Student: The target is PabA from Lactobacillales: MRLLLIDNYDSFTYLLVQYFEELACDLTVVTESENLSQVIRTSPDLICQIYDAIIISPGPKTPKEALFSHEVVQIYAGKLPLLGICLGQQVIAECFGGQVIRGEKPMHGKISQITHSGQGIFAGLSQNLRVARYHSLVVSQLPEDFIVDALSEDGVIQAFHHQKLNLWALQFHPESLITEHGHEMLKNFLKQV

The starting design is an 84-residue minibinder: GNPRFERLLRELLKAVGEDLKEAFALMSQIVKVIKKNPKETNDFERDLKDLAEAAKKLPPKAESMQQVLIKLLKVVIKAVKKAQ

The two are predicted to dock like this:
């Protein structure tokens, strides 16, 4: 399976790459400054023929500042499966009219427990999983076409997907060693591809 | 081999030197032919490798986007090899 990883200049991008490579995926990593980003913008039919899914990485910027990731969601939603992680989740929410705000407590490497749907990305997983959180921004409102898949104990949306489109999003970091079953969550995403 | 595939490869190599927008459009058609003909993957791999070598020898005026096309061609070659 071939994946296109949109790198928002995340310090830990290659942990995410390693997790998908352990699941037998081949990844192409691209930043907005590379020439490949132009082909992604201008030749979506070619990109859809080569790649099976797109991953949108975490990153240090706000979702409003992640312009290339916004463009990728706008072009490829409904054409390829998408997974957004942390910043990538927030970009997906904003592209569909959701609200991203500063959370009540900044999370700087904190552990939270999540309750989840037991379906999709969370299929076959136990409840009250520990997850790693590295975010100050949260999705506060989703459009009606999205379904919440996980909440942390503080009531923050930690995962969602689109009802019809193959769009998935995680606020927490599945690539962190602290996150329980992060590897299996990514495997479950690949089953949706 | 496949006459349509061979024609598309010749057109792609010409377009790399002259019209990069057309080159990327032709590459999309090439990938479609590969997907529709899974029994021909050995012939496709050989021909794609030959194309990649020919594209590297083209004049440097197409250099930056030529390198992107060659990068994507290598991704396709790896996929074709894995399908064998």
């Amino acid at each position: 399976m071939r994946l296109l990883l949109i790198d928002n200049y995340d310090s830990f991008t290659y942990l995410l790459v390693q997790y998908f490579e352990e699941l037998a995926c081949d990844l192409t990593v691209v930043t907005e400054s590379e020439n490949l980003s132009q082909v992604i913008r201008t030749s979506p039919d070619l990109i859809c023929q080569i790649y099976d899914a797109i991953i949108i990485s975490p990153g240090p910027k706000t979702p409003k500042e992640a312009l290339f990731s916004h463009e990728v969601v706008q072009i490829y939603a409904g054409k390829l499966p998408l997974l957004g992680i942390c910043l990538g989740q927030q970009v997906i929410a904003e592209c569909f009219g959701g609200q991203v705000i500063r959370g009540e407590k900044p999370m700087h490497g904190k552990i939270s427990q999540i309750t989840h749907s037991g379906q999709g990305i969370f299929a076959g997983l136990s409840q009250n999983l520990r997850v790693a959180r590295y975010h100050s921004l949260v999705v506060s409102q989703l459009p009606e076409d999205f379904i919440v898949d996980a909440l942390s104990e503080d009531g923050v949306i930690q995962a969602f997907h689109h009802q019809k489109l193959n769009l998935w999003a995680l606020q927490f970091h599945p690539e962190s060693l602290i996150t329980e079953h992060g590897h299996e969550m990514l495997k479950n995403f690949l089953k949706q591809v | 081999g496949n006459p349509r595939f061979e024609r598309l490869l010749r057109e792609l190599l010409k377009a790399v030197g002259e019209d990069l927008k057309e080159a990327f459009a032709l590459m999309s058609q090439i990938v479609k032919v590969i997907k529709k003909n899974p029994k021909e993957t050995n012939d496709f791999e050989r021909d794609l490798k030959d194309l990649a070598e020919a594209a590297k020898k083209l004049p440097p005026k197409a250099e930056s986007m030529q390198q992107v096309l060659i990068k994507l061609l290598k991704v396709v070659i790896k996929a074709v090899k894995k399908a064998q």

Where do they meet?

Tutor: The structures and binding effects we discuss are all computed, not measured. The binder's helices 2 and 4 lie against a helical patch of the target, where nonpolar L36, V39, L46 and I50 are flanked by polar N35 and Q49. Helix 4 also reaches the target's strand residues R2 and D26. Each change is made to the binder and judged against the reference, meaning the best design so far.

Student: Take K to I at position 82, in helix 4, where lysine forms a salt bridge with target D26. How should it rank?

Tutor: Far below the reference in predicted binding. No reliable bound arrangement emerges. Isoleucine cannot pair with a carboxylate, so losing the salt bridge is the likely cost.

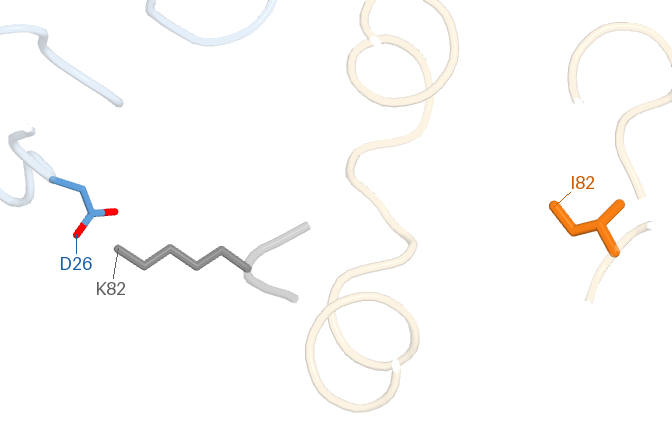
K to I at position 82 near target D26, with the old side chain gray, the new one orange and target residues blue. Here and below, any dashes link polar atoms that lie close in one sampled model; the description keeps to bonds found in a majority of the models.

Student: L72, in helix 4, rests against target L36 and I50. Does L to F at position 72 strengthen binding?

Tutor: No, predicted binding gets much weaker, and the binder cannot be placed with confidence. Phenylalanine is also nonpolar, but its broad, rigid ring may not fit where leucine does.

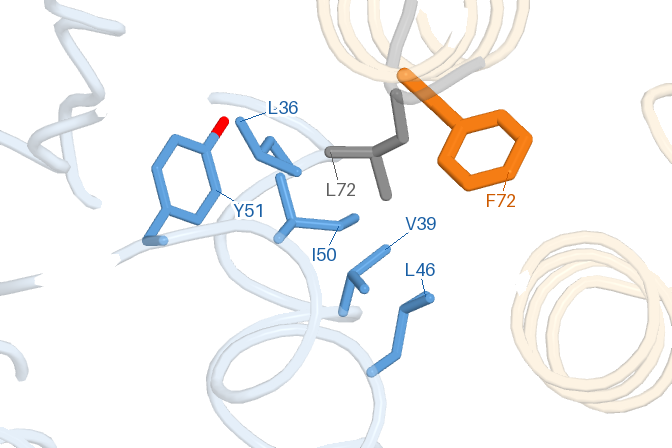
L to F at position 72, with target L36, V39, L46, I50 and Y51.

Student: M65, in helix 4, only grazes target N35 and V39. If I skip M to L at position 65, do I miss a better binder?

Tutor: No, predicted binding declines, and the placement is uncertain. Such light contacts explain little, though branched leucine may adapt less easily than flexible methionine.

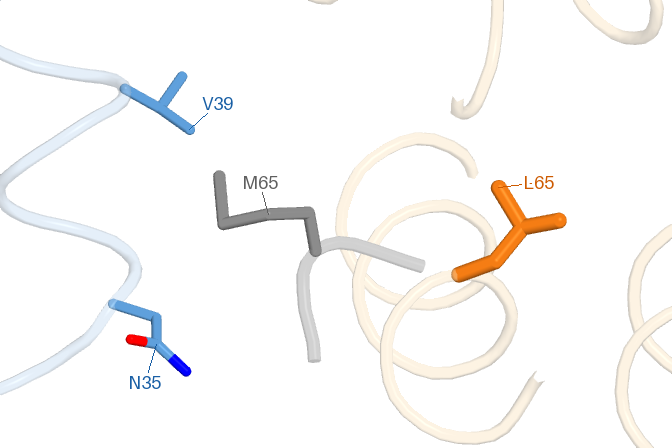
M to L at position 65, with target N35 and V39.

Student: K35, in helix 2, hydrogen bonds to the backbone and side chain of target Q49. Does K to L at position 35 retain, exceed or fall short of the reference's binding?

Tutor: It is predicted to fall short, with no dependable complex to inspect. Leucine's side chain cannot donate hydrogen bonds, which probably accounts for the loss.

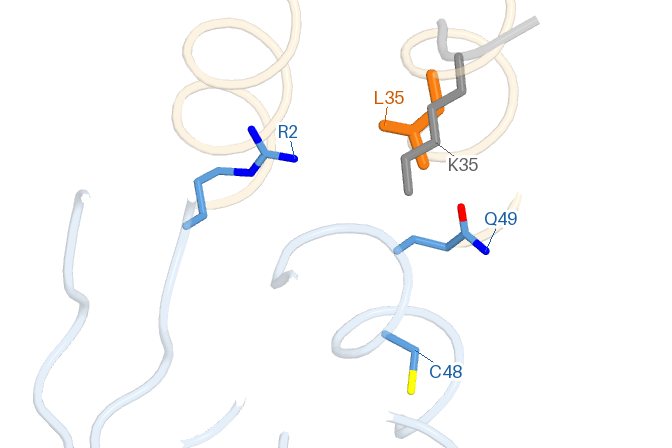
K to L at position 35, with target R2, C48 and Q49.

Student: K57, in helix 3, has no lasting contact with the target. Tell me whether K to G at position 57 affects binding.

Tutor: It seems to: predicted binding improves greatly, and this design becomes the reference. Glycine makes no lasting contact either, but helix 2 settles differently. Binder F24 gains target S43, and binder V31 moves from target Q49 to I50. Binder S28 leaves target L46 and hydrogen bonds through its backbone to Q49, which binder K32 no longer touches. Glycine may let the helices adjust, but the contacts do not establish the cause.

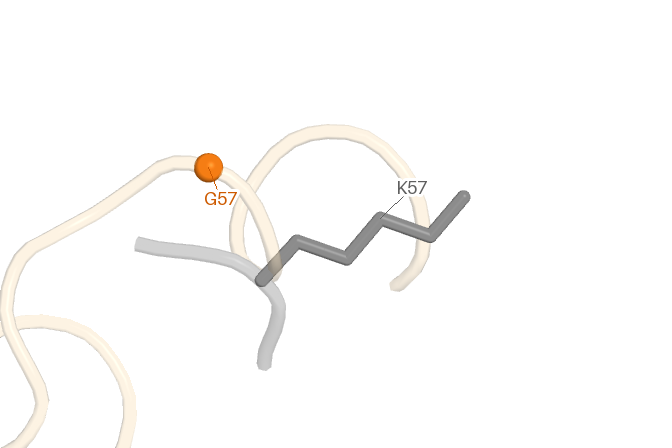
K to G at position 57, with no target residue close enough to draw.

Student: In this reference, K35 bonds to the backbone of target Q49 and lies near target R2, another positive charge. Is K to L at position 35 worse here?

Tutor: Yes, far worse by prediction. Leucine makes no stable contact. The hydrogen bond apparently matters more than any relief from charge repulsion, consistent with the earlier result.

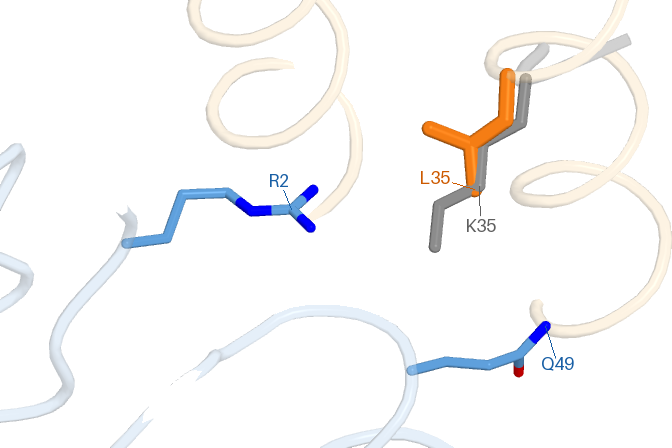
K to L at position 35, with target R2 and Q49.

Student: E6, in helix 1, does not steadily touch the target. Where does E to K at position 6 rank?

Tutor: Below the reference in modelled binding. Lysine finds no steady partner either, and binder S64 loses a hydrogen bond to target N35. The charge reversal may act indirectly, though how is unclear.

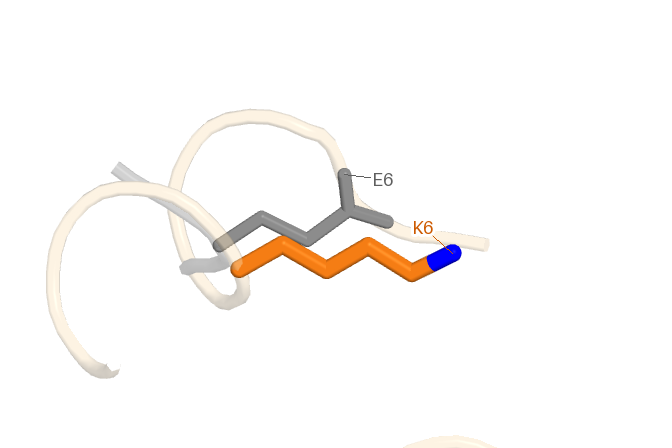
E to K at position 6, with no target residue close enough to draw.

Student: E22, in helix 2, also lacks a regular target contact. Does E to K at position 22 strengthen binding?

Tutor: No, computed binding gets weaker. The lysine gains no persistent contact, so the interface offers no explanation.

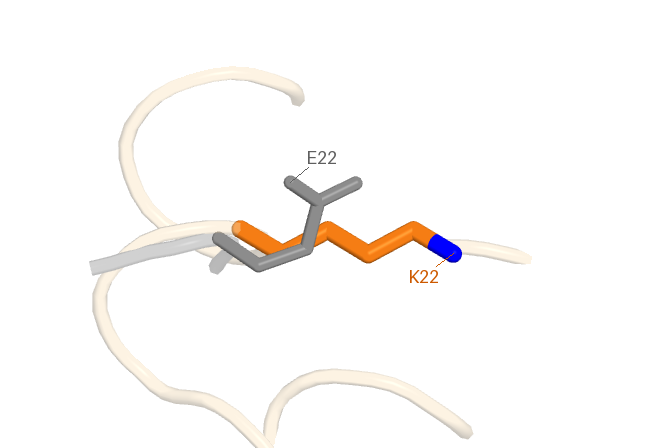
E to K at position 22, with no target residue close enough to draw.

Student: S64, in helix 4, hydrogen bonds to target N35. Would dropping S to T at position 64 mean missing a better binder?

Tutor: No, predicted binding declines sharply. Threonine leans on N35 without the hydrogen bond, and the backbone of binder S28 loses its bond to target Q49. The added methyl group may keep the hydroxyl from lining up.

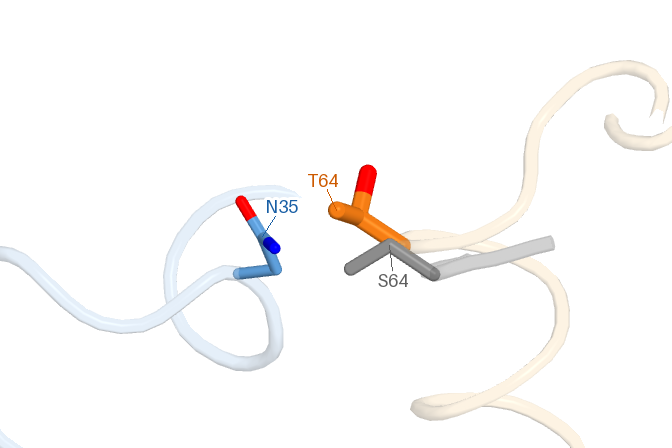
S to T at position 64, with target N35.

Student: L72 now nestles among target L36, I50 and Y51. Does L to Y at position 72 match, exceed or fall short of the reference?

Tutor: Its predicted binding falls far short. The binder sits differently, with tyrosine against target V148, L151, G155 and I157. A large ring with a polar tip probably fits the original patch poorly.

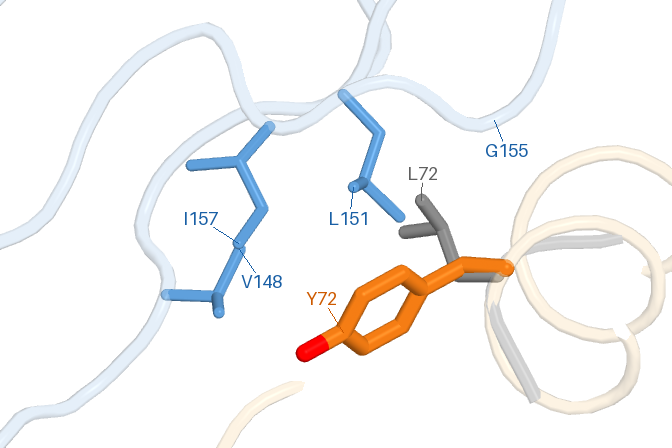
L to Y at position 72, with target V148, L151, G155 and I157.

Student: K82 still pairs with target D26. Does K to H at position 82 affect binding?

Tutor: It seems to: modelled binding weakens greatly. Histidine holds no steady contact, the binder shifts, and the backbone bond from its S28 to target Q49 disappears. Shorter and mostly uncharged, histidine probably cannot replace the salt bridge any more than isoleucine can.

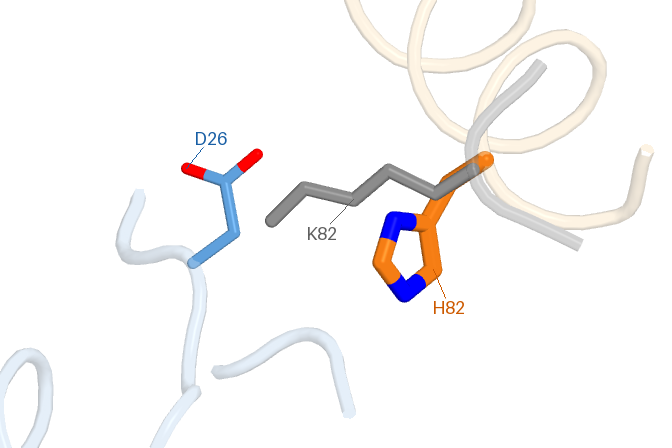
K to H at position 82, with target D26.

Student: Is S to D at position 64, replacing that hydrogen bond partner of target N35, worse than the reference?

Tutor: Yes, it is predicted to be much worse. Aspartate touches N35 without bonding to it, and helix 2 reverts to the contacts it makes in the starting design. As with threonine, a larger side chain seems unable to reproduce serine's geometry.

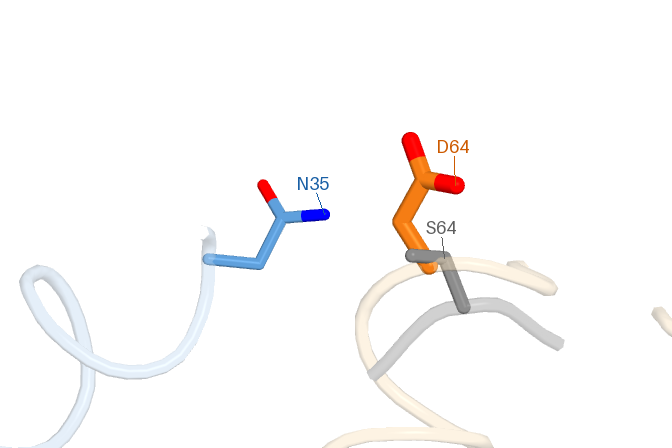
S to D at position 64, with target N35.

Student: M65 now lies against target Q38 and V39. How does M to F at position 65 rank?

Tutor: Below the reference in expected binding. Phenylalanine keeps V39 but not Q38, and neighbouring binder S64 loses its bond to target N35. The stiff ring may nudge this part of the helix out of alignment.

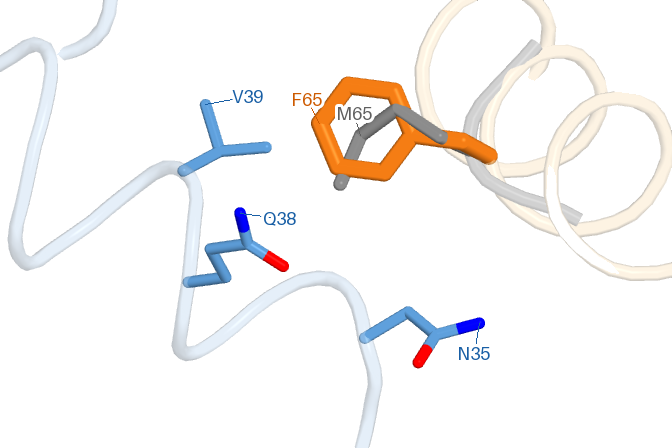
M to F at position 65, with target N35, Q38 and V39.

Student: With G57 present and L72 against target L36, I50 and Y51, does L to F at position 72 strengthen binding?

Tutor: No, predicted binding again gets much weaker, with no trustworthy placement. The adjusted interface appears no more able to house a ring.

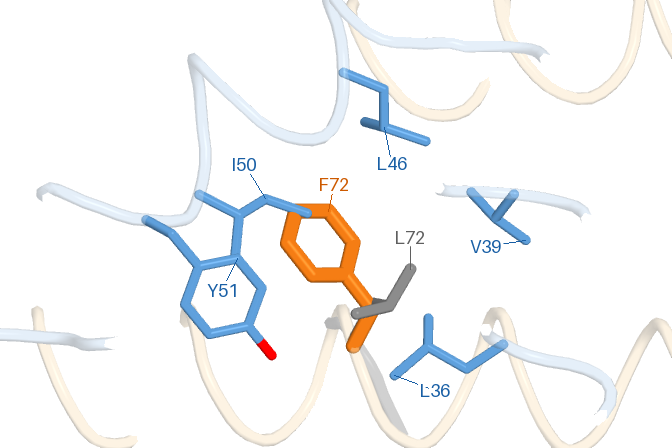
L to F at position 72, with target L36, V39, L46, I50 and Y51.

Student: And L to M at position 72, facing those same residues? Would I miss a better binder by leaving it out?

Tutor: No, computed binding drops steeply, and the complex is unresolved. Methionine is nonpolar and close to leucine in size, so bulk alone cannot explain this position. Leucine's branched shape probably matters.

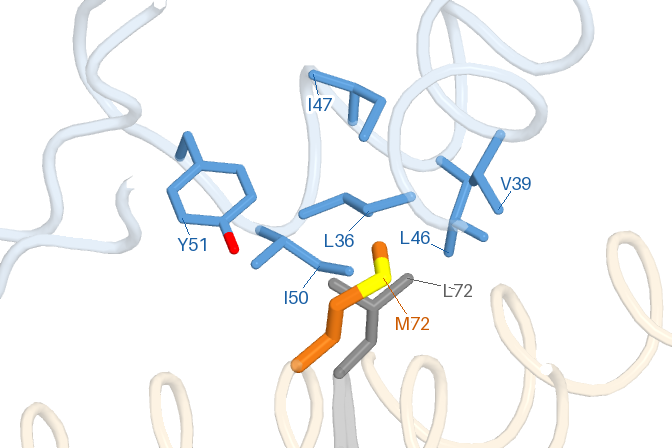
L to M at position 72, with target L36, V39, L46, I47, I50 and Y51.

Student: Consider M to Q at position 65, where methionine meets target Q38 and V39. Is binding retained, exceeded or reduced?

Tutor: Greatly reduced in the prediction, without a convincing bound structure. Glutamine has similar reach, but its polar amide probably suits V39 poorly. Together with leucine and phenylalanine, it suggests a need for a side chain both flexible and nonpolar.

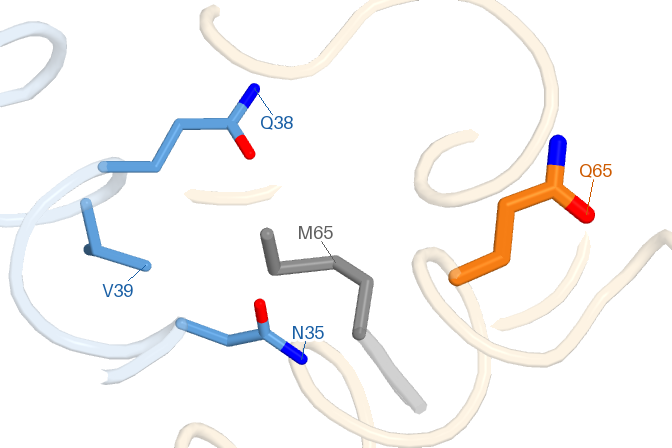
M to Q at position 65, with target N35, Q38 and V39.

Student: F24, in helix 2, contacts target V39 and S43. Tell me whether F to T at position 24 affects binding.

Tutor: It seems to: predicted binding improves, and this design becomes the reference. Threonine keeps S43 and exchanges V39 for target L46. A small side chain with both a hydroxyl and a methyl group may suit this border between a polar loop residue and a nonpolar helix surface.

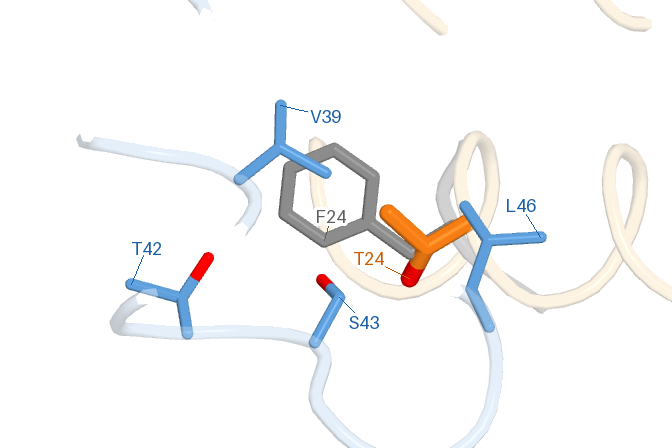
F to T at position 24, with target V39, T42, S43 and L46.

Student: L20, also in helix 2, touches target Q38. Is L to Y at position 20 worse than the reference?

Tutor: Yes, predicted binding is worse. Tyrosine hydrogen bonds to target T42 and S43, but binder T24 loses target L46. The new bonds compete with water and may not repay the lost packing.

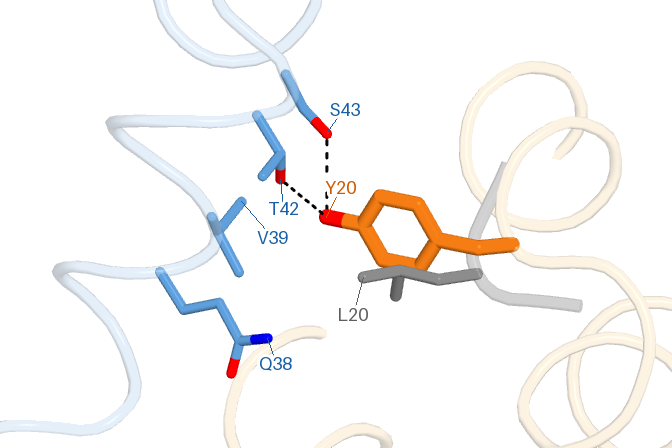
L to Y at position 20, with target Q38, V39, T42 and S43.

Student: Which design is best overall?

Tutor: The one carrying K to G at position 57 and F to T at position 24, which is predicted to bind far better than the start: GNPRFERLLRELLKAVGEDLKEATALMSQIVKVIKKNPKETNDFERDLKDLAEAAKGLPPKAESMQQVLIKLLKVVIKAVKKAQ

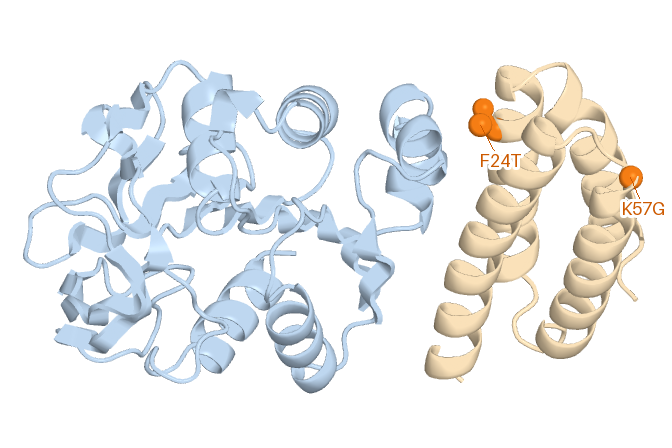
The final complex, with the target pale blue, the binder pale orange and the changes at positions 24 and 57 as orange spheres.

Student: What does this target want from a binder?

Tutor: The predictions favor a closely fitted nonpolar centre with polar contacts around it. On helix 4, they favor leucine at 72 against target L36, I50 and Y51, and flexible methionine at 65 against target V39. Binder M27, V31, V68, V75 and V76 add packing, though their alternatives are untested.

Around that centre, they favor lysine at 82 for target D26, which binder K78 also pairs with, serine at 64 for target N35, and lysine at 35 for the backbone of target Q49. Binder S28 bonds to Q49 too. Threonine is preferred to phenylalanine at 24, leucine to tyrosine at 20, and, away from the interface, glycine to lysine at 57.

They disfavor rings or methionine at 72, branched, aromatic or polar replacements at 65, larger residues at 64, losing the lysine at 35 or 82, and reversing the charge at 6 or 22. At the interface, a similar side chain is often not enough: the modelled site appears to want the right shape as well as the right chemistry.